A nanobody against an ANTAR domain-containing protein

The target is an ANTAR domain-containing protein, and the sequence used here may be only one domain of it. The site is a mostly helical surface with a short loop running through it.

Target sequence: MDDRVTELGNLRSDNTHLHETMRSGAVVDHAIAVVVALGQLAPEQAEHILQELARHTGIKLRHVAQLLIEWTRTGRLCADLRTELDRQLAGHTKSPQVGV

The binder is a nanobody of 126 residues, starting as: EVQLVESGGGLVQPGGSLRLSCAASGRTPDIPVMAWYRQAPGKGRELVAGITSDGGTLYADSVKGRFTISRDNAKNTLYLQMNSLRPEDTAVYYCAASYYYGSEEELSDEDFWDYWGQGTLVTVSS

Predicted starting complex, target first:
Amino acid sequence: MDDRVTELGNLRSDNTHLHETMRSGAVVDHAIAVVVALGQLAPEQAEHILQELARHTGIKLRHVAQLLIEWTRTGRLCADLRTELDRQLAGHTKSPQVGV
Amino acid sequence: EVQLVESGGGLVQPGGSLRLSCAASGRTPDIPVMAWYRQAPGKGRELVAGITSDGGTLYADSVKGRFTISRDNAKNTLYLQMNSLRPEDTAVYYCAASYYYGSEEELSDEDFWDYWGQGTLVTVSS
């Protein structure tokens, strides 16, 4: 009981510190992992999708990454990003199986 | 992509009033946060007021009680009513927008905002 409470308190403190020291690249890497999981893609393709989301919407890459991460917790994503994400994912899942 | 265009700036005497408008075009119905910034000659940009799509507001201490931020979500237009204007309010006023909800501290960070307008000049002088 006491170990779990202490461990939870330590995790909360560590998360706050990590969040404060996270660089833009670390947030983007986390969002890449989200897109990898969503589309079952290679990390390079997921990174490309993140860049295309930012480019097509005009939203900063860091904000796109943050919104996708928030989406995994809340289930809510703004319509502009959701529409573009769906388009990007559909484009990659429709890629022909070359050499298979 | 969102484009922001400010209007309503001009020359006004101390104690006077002005109303600034910022028209947002493009994919605008989902903009959760908008703000007014200003940049006085020789100074950096500073937050004047911010507003969320649900009506939450934040004001710089220097303008509290004199300025009122508002928005028309149906038109995606941001307003700043400036009353009791002073010479130190002379600045270029910028409209800003972000798709990411930020903390109050983040709203004061120029790098937080996704979109910026080109600015409108307000001069308060006799």

At the outset, the binder's CDR3 lies across the target loop G58, I59 and K60 and the helical residues on either side, while R27 of CDR1 forms a salt bridge with target D80. Each candidate carries substitutions chosen by a script and is compared with the incumbent, the best design so far. All structures and binding effects are computed and would need testing by experiment.

The first candidate changes Y to R at position 99 in CDR3, where the tyrosine rests on target I59 and hydrogen-bonds to target D80. When this substitution enters the incumbent, predicted binding declines. The model finds no reliable placement for the variant. A flexible, charged side chain is probably a poor replacement for a ring against isoleucine, even with an aspartate nearby.

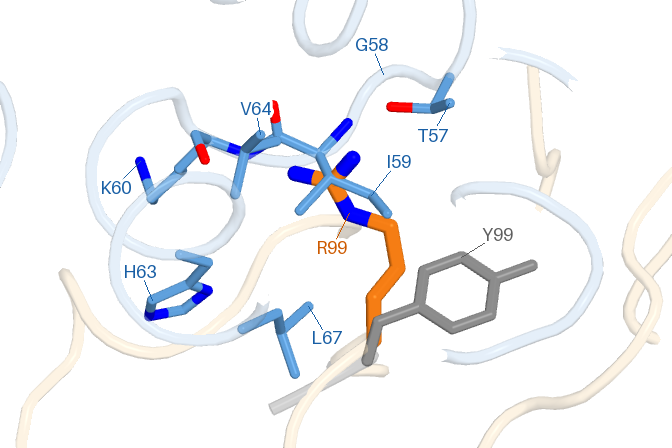
Y to R at position 99 on the earlier pose, with the old side chain gray, the new one orange and target residues, including I59 and L67, blue. Each close-up shows one of several predicted models, with close polar atoms joined by dashes; the description keeps to bonds found in a majority of the models.

The next changes Y to F at position 115 in CDR3. The tyrosine hydrogen-bonds to the backbone of target T57 and lies against G58. The computed verdict is improved binding, and this candidate becomes the incumbent. F115 gives up the hydrogen bond and packs against target T57, G58 and I59, which suggests that close nonpolar contact is worth more here than a hydroxyl that must shed water to bind.

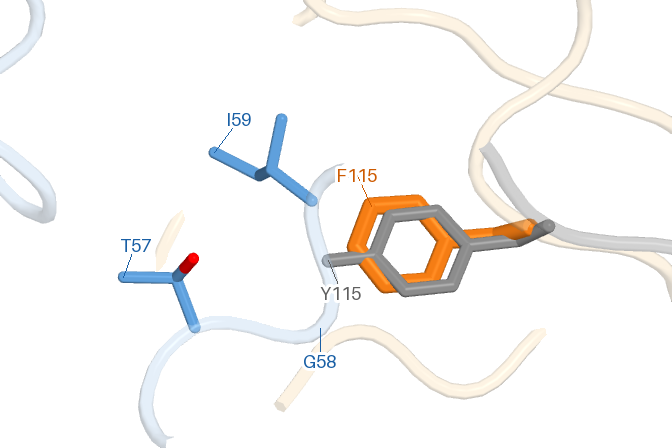
Y to F at position 115, beside target T57, G58 and I59.

Two CDR3 substitutions come together, Y to V at position 100 and D to L at position 114. Y100 covers target H63, Q66 and L67, while D114 touches target I59 and H63 and hydrogen-bonds to H63 and the K60 backbone. According to the model, the pair likely diminishes binding greatly. No dependable pose emerges. Valine lacks the ring's reach and leucine's side chain cannot hydrogen-bond, so either could be responsible.

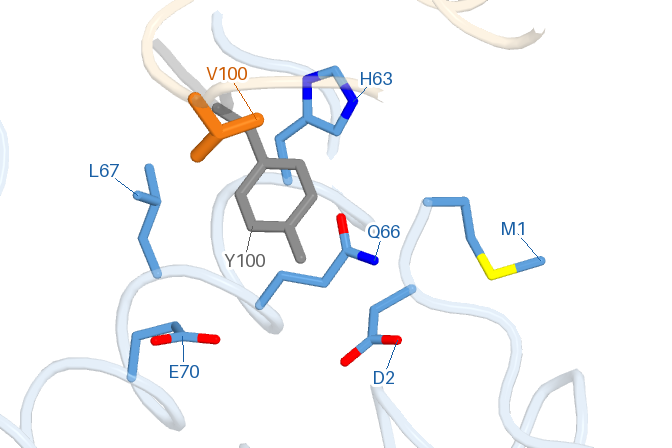
Y to V at position 100 on the earlier pose, near target H63, Q66, L67 and E70.

W to D at position 113 replaces a CDR3 tryptophan that only grazes target K60. This binder should bind less avidly than the incumbent. The aspartate also grazes K60, but the pose shifts and binder Y100 gains contact with target E70. The contacts do not explain the loss; the tryptophan may help shape its own loop.

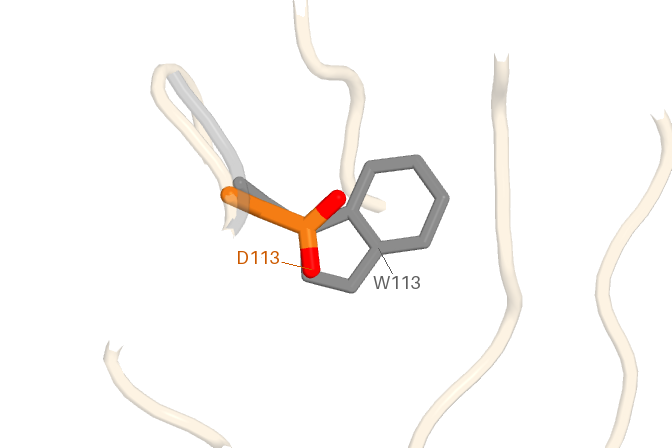
W to D at position 113, with no target residue close enough to draw.

D to W at position 114 replaces, on its own, the aspartate bonded to target H63 and the K60 backbone. The variant is predicted to bind far worse, and it cannot be placed with confidence. A compact carboxylate can accept hydrogen bonds from a backbone amide and a histidine, a role that a bulky indole is unlikely to fill.

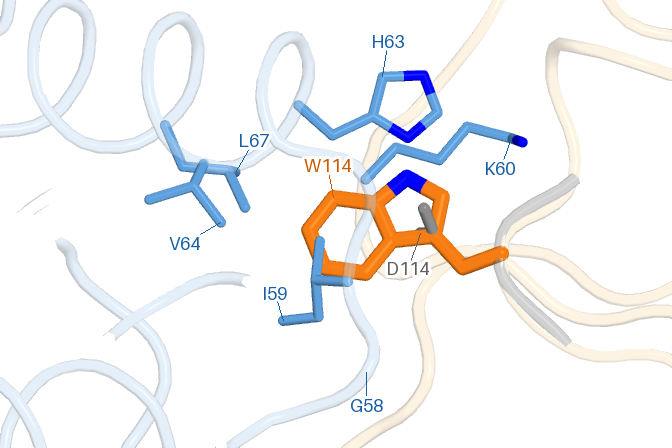
D to W at position 114 on the earlier pose, near target I59, K60 and H63.

Another candidate combines R to N at position 27 with Y to E at position 99. In the incumbent, R27 just brushes target D80, while Y99 bonds to D80 and leans on target I59 and C78. Next to the incumbent, this variant is expected to bind much worse. Its pose is unresolved. Glutamate removes the ring and brings negative charge toward D80, a plausible cause that cannot be separated from the loss of arginine.

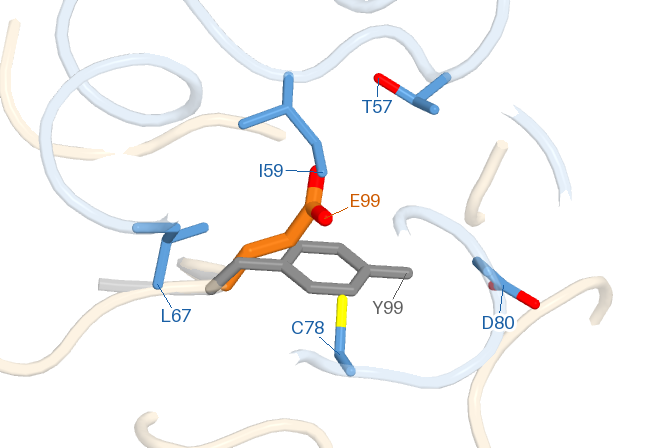
Y to E at position 99 on the earlier pose, near target I59, C78 and D80.

R to Y at position 27, Y to R at position 100 and W to G at position 113 arrive together. R27 and W113 lightly touch target D80 and K60, respectively, and Y100 lies along target H63, Q66 and L67. With these in the incumbent, modelled binding falls steeply, and no convincing complex forms. Lost aromatic packing and a loop loosened by glycine could both contribute.

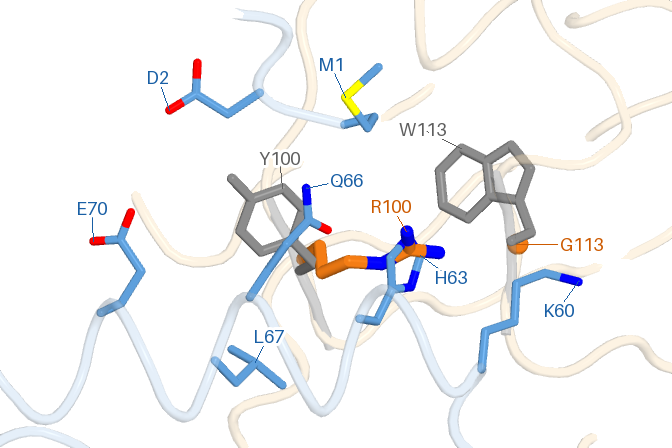
Y to R at position 100 and W to G at position 113 on the earlier pose, near target K60, H63, Q66 and L67.

L to V at position 58 accompanies Y to F at position 99. Binder L58, in CDR2, has no lasting target contact, while Y99 meets target I59 and C78 and bonds to D80. The predicted verdict is better binding, and both substitutions pass into the incumbent. F99 stays on I59 without the hydrogen bond. Elsewhere, binder S98 gains a hydrogen bond to target H63, and Y100 reaches target E70. The ring seems to be the useful part of residue 99, although V58 may share the credit.

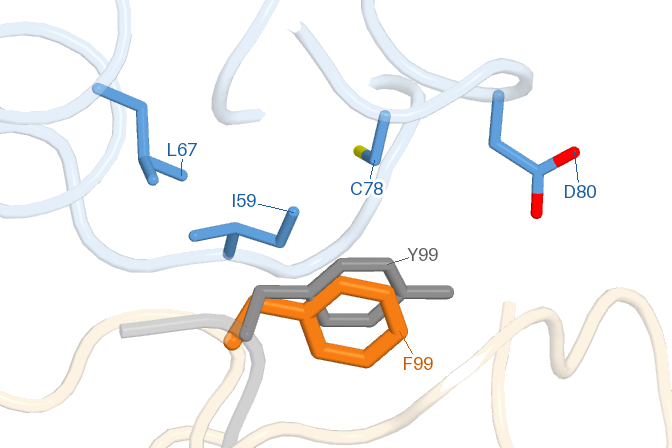
Y to F at position 99, beside target I59, L67, C78 and D80.

The next candidate carries R to L at position 27, E to L at position 106 and D to G at position 111. R27 now rests against target D80, E106 has no steady partner, and D111 makes a backbone hydrogen bond with target R62. The model suggests a large loss of binding and offers no trustworthy pose. Glycine may loosen the backbone that meets R62, and leucine at 27 removes a positive charge near D80.

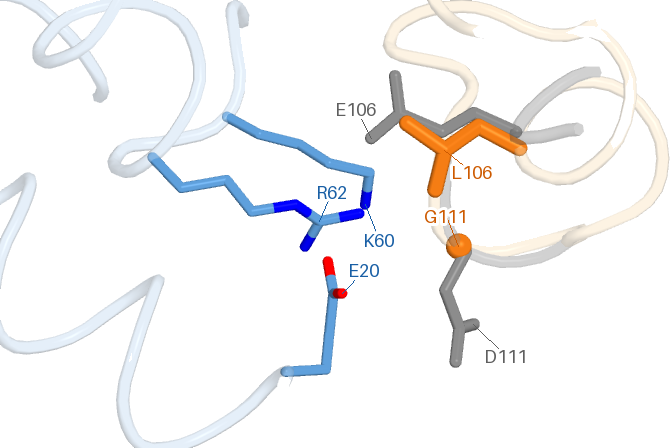
D to G at position 111 and E to L at position 106 on the earlier pose, with target E20, K60 and R62.

Y to F at position 100 is paired with W to F at position 113. The tyrosine spans target H63, Q66, L67 and E70, and the tryptophan skims target K60. This binder should bind far less avidly than the incumbent. Its placement is uncertain even though both positions remain aromatic, so the tyrosine hydroxyl, the larger indole or both may matter.

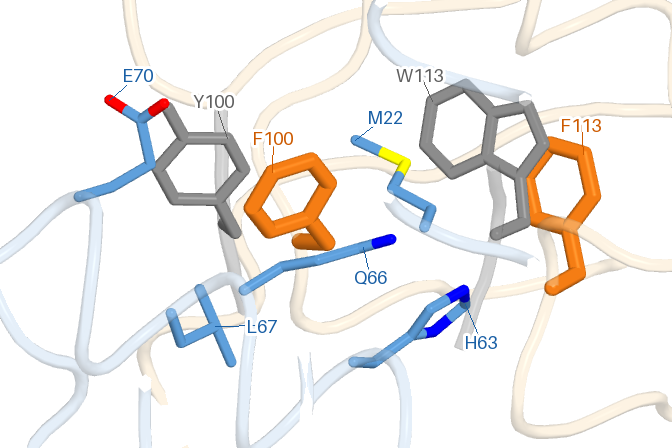
Y to F at position 100 and W to F at position 113, near target H63, Q66, L67 and E70.

P to S at position 29, E to L at position 104 and F to L at position 112 follow. Of the old residues, only F112 steadily engages the target, through packing and a backbone hydrogen bond with H63. The variant is predicted to bind better and becomes the incumbent, with all three substitutions. S29 hydrogen-bonds to target D80, L104 finds no steady partner, and L112 only brushes target K60, R62 and H63. The binder also loses the S98 bond to H63, Y100 packing on E70 and D114 packing on H63. The new CDR1 bond may outweigh these losses, but no substitution is tested alone.

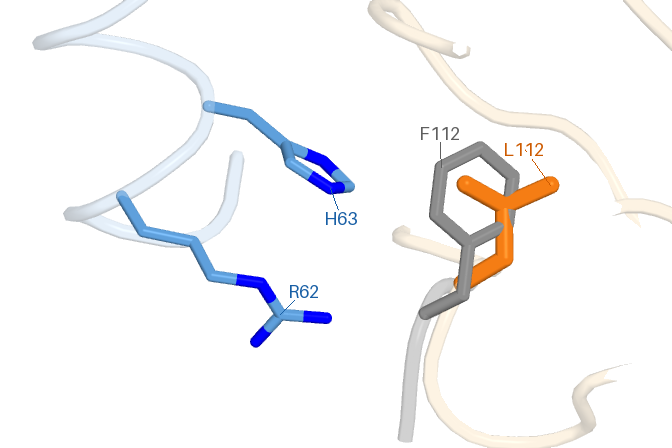
F to L at position 112, beside target R62 and H63.

A further candidate has T to H at position 28, S to T at position 29 and D to S at position 114. T28 grazes target D80, S29 bonds to it, and D114 touches target I59 while bonding to K60 and H63. Against the incumbent, its computed binding is worse. Neither H28 nor T29 holds a target contact, and S114 keeps only the bond to the K60 backbone. The missing hydrogen bonds to D80 and H63 are likely contributors.

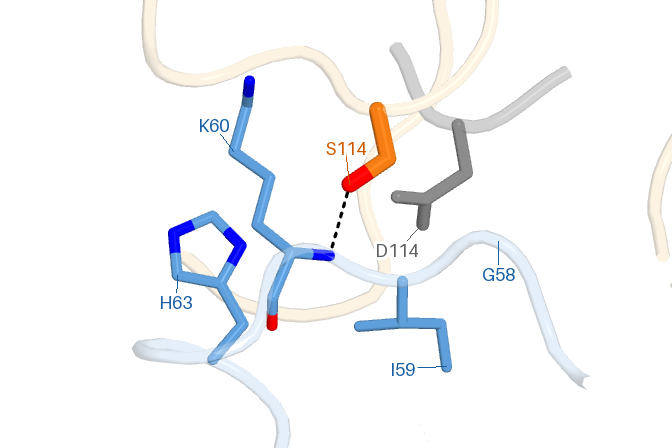
D to S at position 114, beside target G58, I59, K60 and H63.

S to N at position 98 comes with D to E at position 111. S98 is at the edge of contact with target H63, and D111 has its backbone bond with target R62. When both are introduced, predicted binding drops sharply. N98 remains marginal, while E111 loses the R62 bond and merely skims target K60, although binder D114 regains packing on H63. Since the charge at 111 is preserved, local geometry is the likelier problem, and either longer side chain could disturb it.

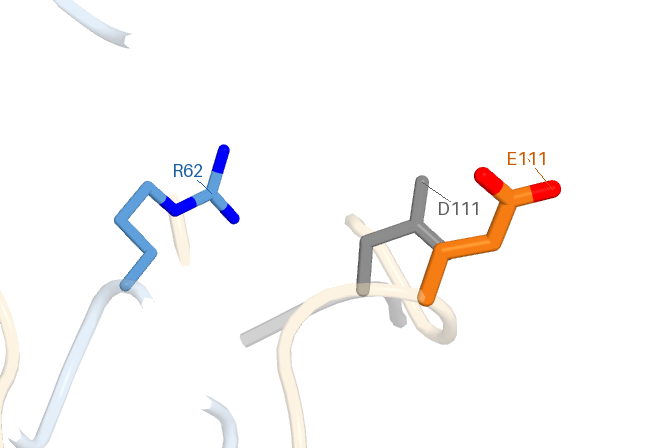
D to E at position 111, beside target R62.

R to A at position 27 and D to Y at position 111 are then combined with S to N at position 98. R27 lies on target D80 and forms a salt bridge with target E84, D111 bonds to target R62, and S98 grazes target H63. The modelled verdict is much weaker binding, with no settled pose. Removing the salt bridge may add to a disturbance of CDR3.

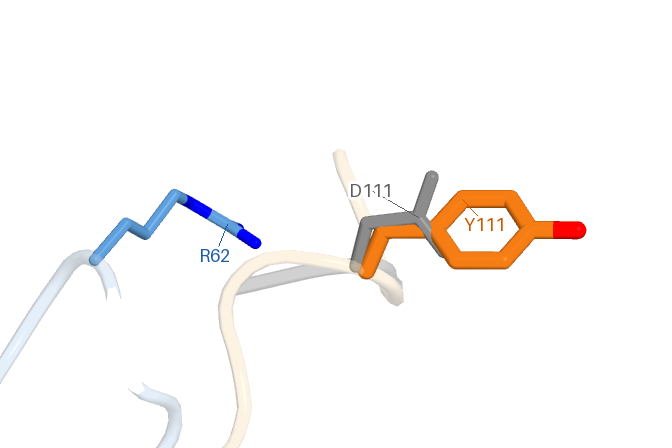
D to Y at position 111 on the earlier pose, beside target R62.

The next set is S to A at position 98, F to N at position 99 and D to N at position 114. S98 brushes target H63, F99 sits against target I59 and C78, and D114 bonds to target K60 and H63. By the model's account, these likely diminish binding severely. No credible pose is found. Losing the ring at 99 and the charge at 114 are both reasonable explanations.

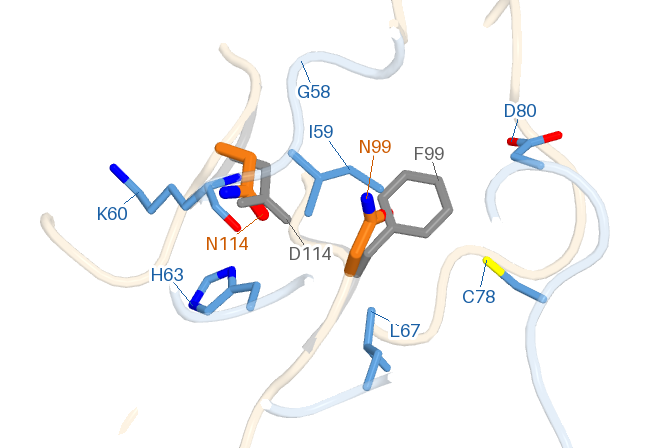
D to N at position 114 and F to N at position 99 on the earlier pose, near target I59, K60, H63 and C78.

D to E at position 54 in CDR2 and E to D at position 106 in CDR3 alter residues without steady target contacts. This binder should bind about as avidly as the incumbent, which stays in place. Neither new residue engages the target, though binder Y100 picks up target E70. Changes that preserve charge outside the interface probably matter little here.

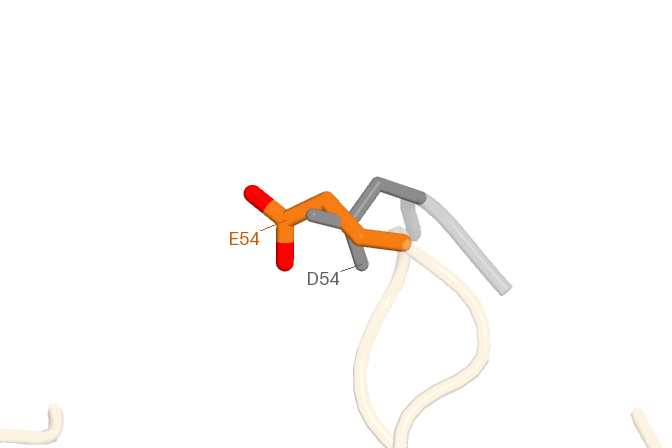
D to E at position 54, with no target residue close enough to draw.

D to G at position 30 removes a CDR1 side chain that has no regular partner on the target. The variant is predicted to bind about as well, and it is not carried forward. Glycine makes no steady contact either, suggesting that this aspartate contributes little.

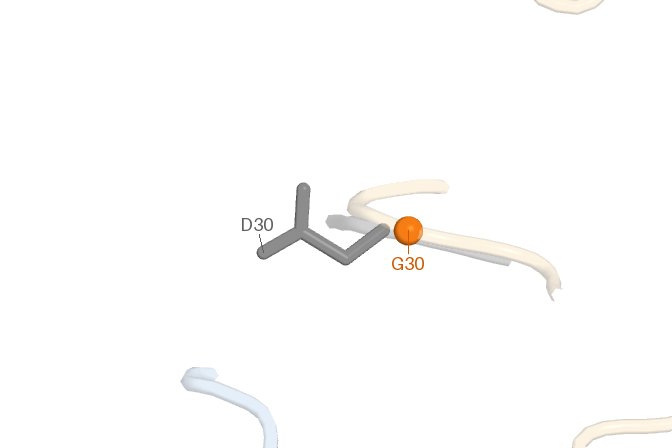
D to G at position 30, with no target residue near enough to show.

D to H at position 114 replaces the aspartate that rests on target I59 and bonds to target H63 and the K60 backbone. Compared with the incumbent, the variant is expected to bind far worse. The model cannot place it reliably. Histidine can form hydrogen bonds, so polarity alone seems insufficient; small size, negative charge or both are probably needed.

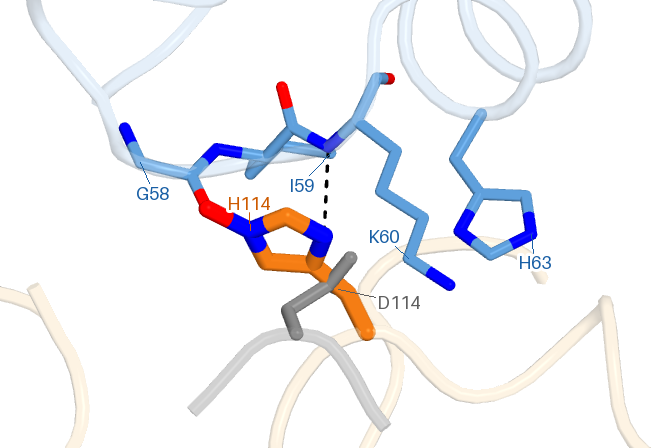
D to H at position 114, beside target G58, I59, K60 and H63.

The best design overall carries P to S at position 29, L to V at position 58, Y to F at position 99, E to L at position 104, F to L at position 112 and Y to F at position 115. It is predicted to bind far better than the starting design, with moderate confidence in the modelled interface.

Final sequence: EVQLVESGGGLVQPGGSLRLSCAASGRTSDIPVMAWYRQAPGKGRELVAGITSDGGTVYADSVKGRFTISRDNAKNTLYLQMNSLRPEDTAVYYCAASFYYGSLEELSDEDLWDFWGQGTLVTVSS

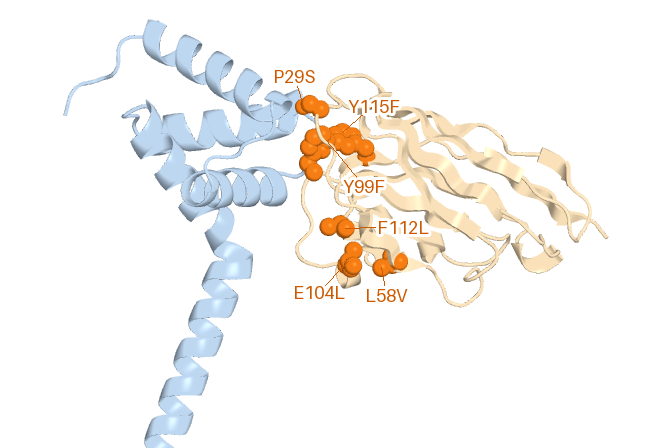
The final complex, with the target pale blue, the binder pale orange and side chains that differ from the start as orange spheres.

The predictions favor a binder that sets nonpolar rings around target I59, with F99 also reaching C78 and F115 covering G58. Alongside them, binder D114 supplies a small, charged acceptor for target H63 and the K60 backbone, and every candidate that replaces it fares worse. Tyrosine at 100 lies along target H63, Q66 and L67, aspartate at 111 keeps the backbone bond with target R62, and tryptophan at 113 is preferred despite little direct contact. In CDR1, arginine at 27 and serine at 29 complement the target's acidic D80 and E84.

The predictions argue against bulky residues at binder position 114, charged ones at 99 and aspartate at 113. They also counsel caution with even conservative substitutions at 100 and 111, although that evidence, like the evidence for 27 and 29, comes only from combined substitutions.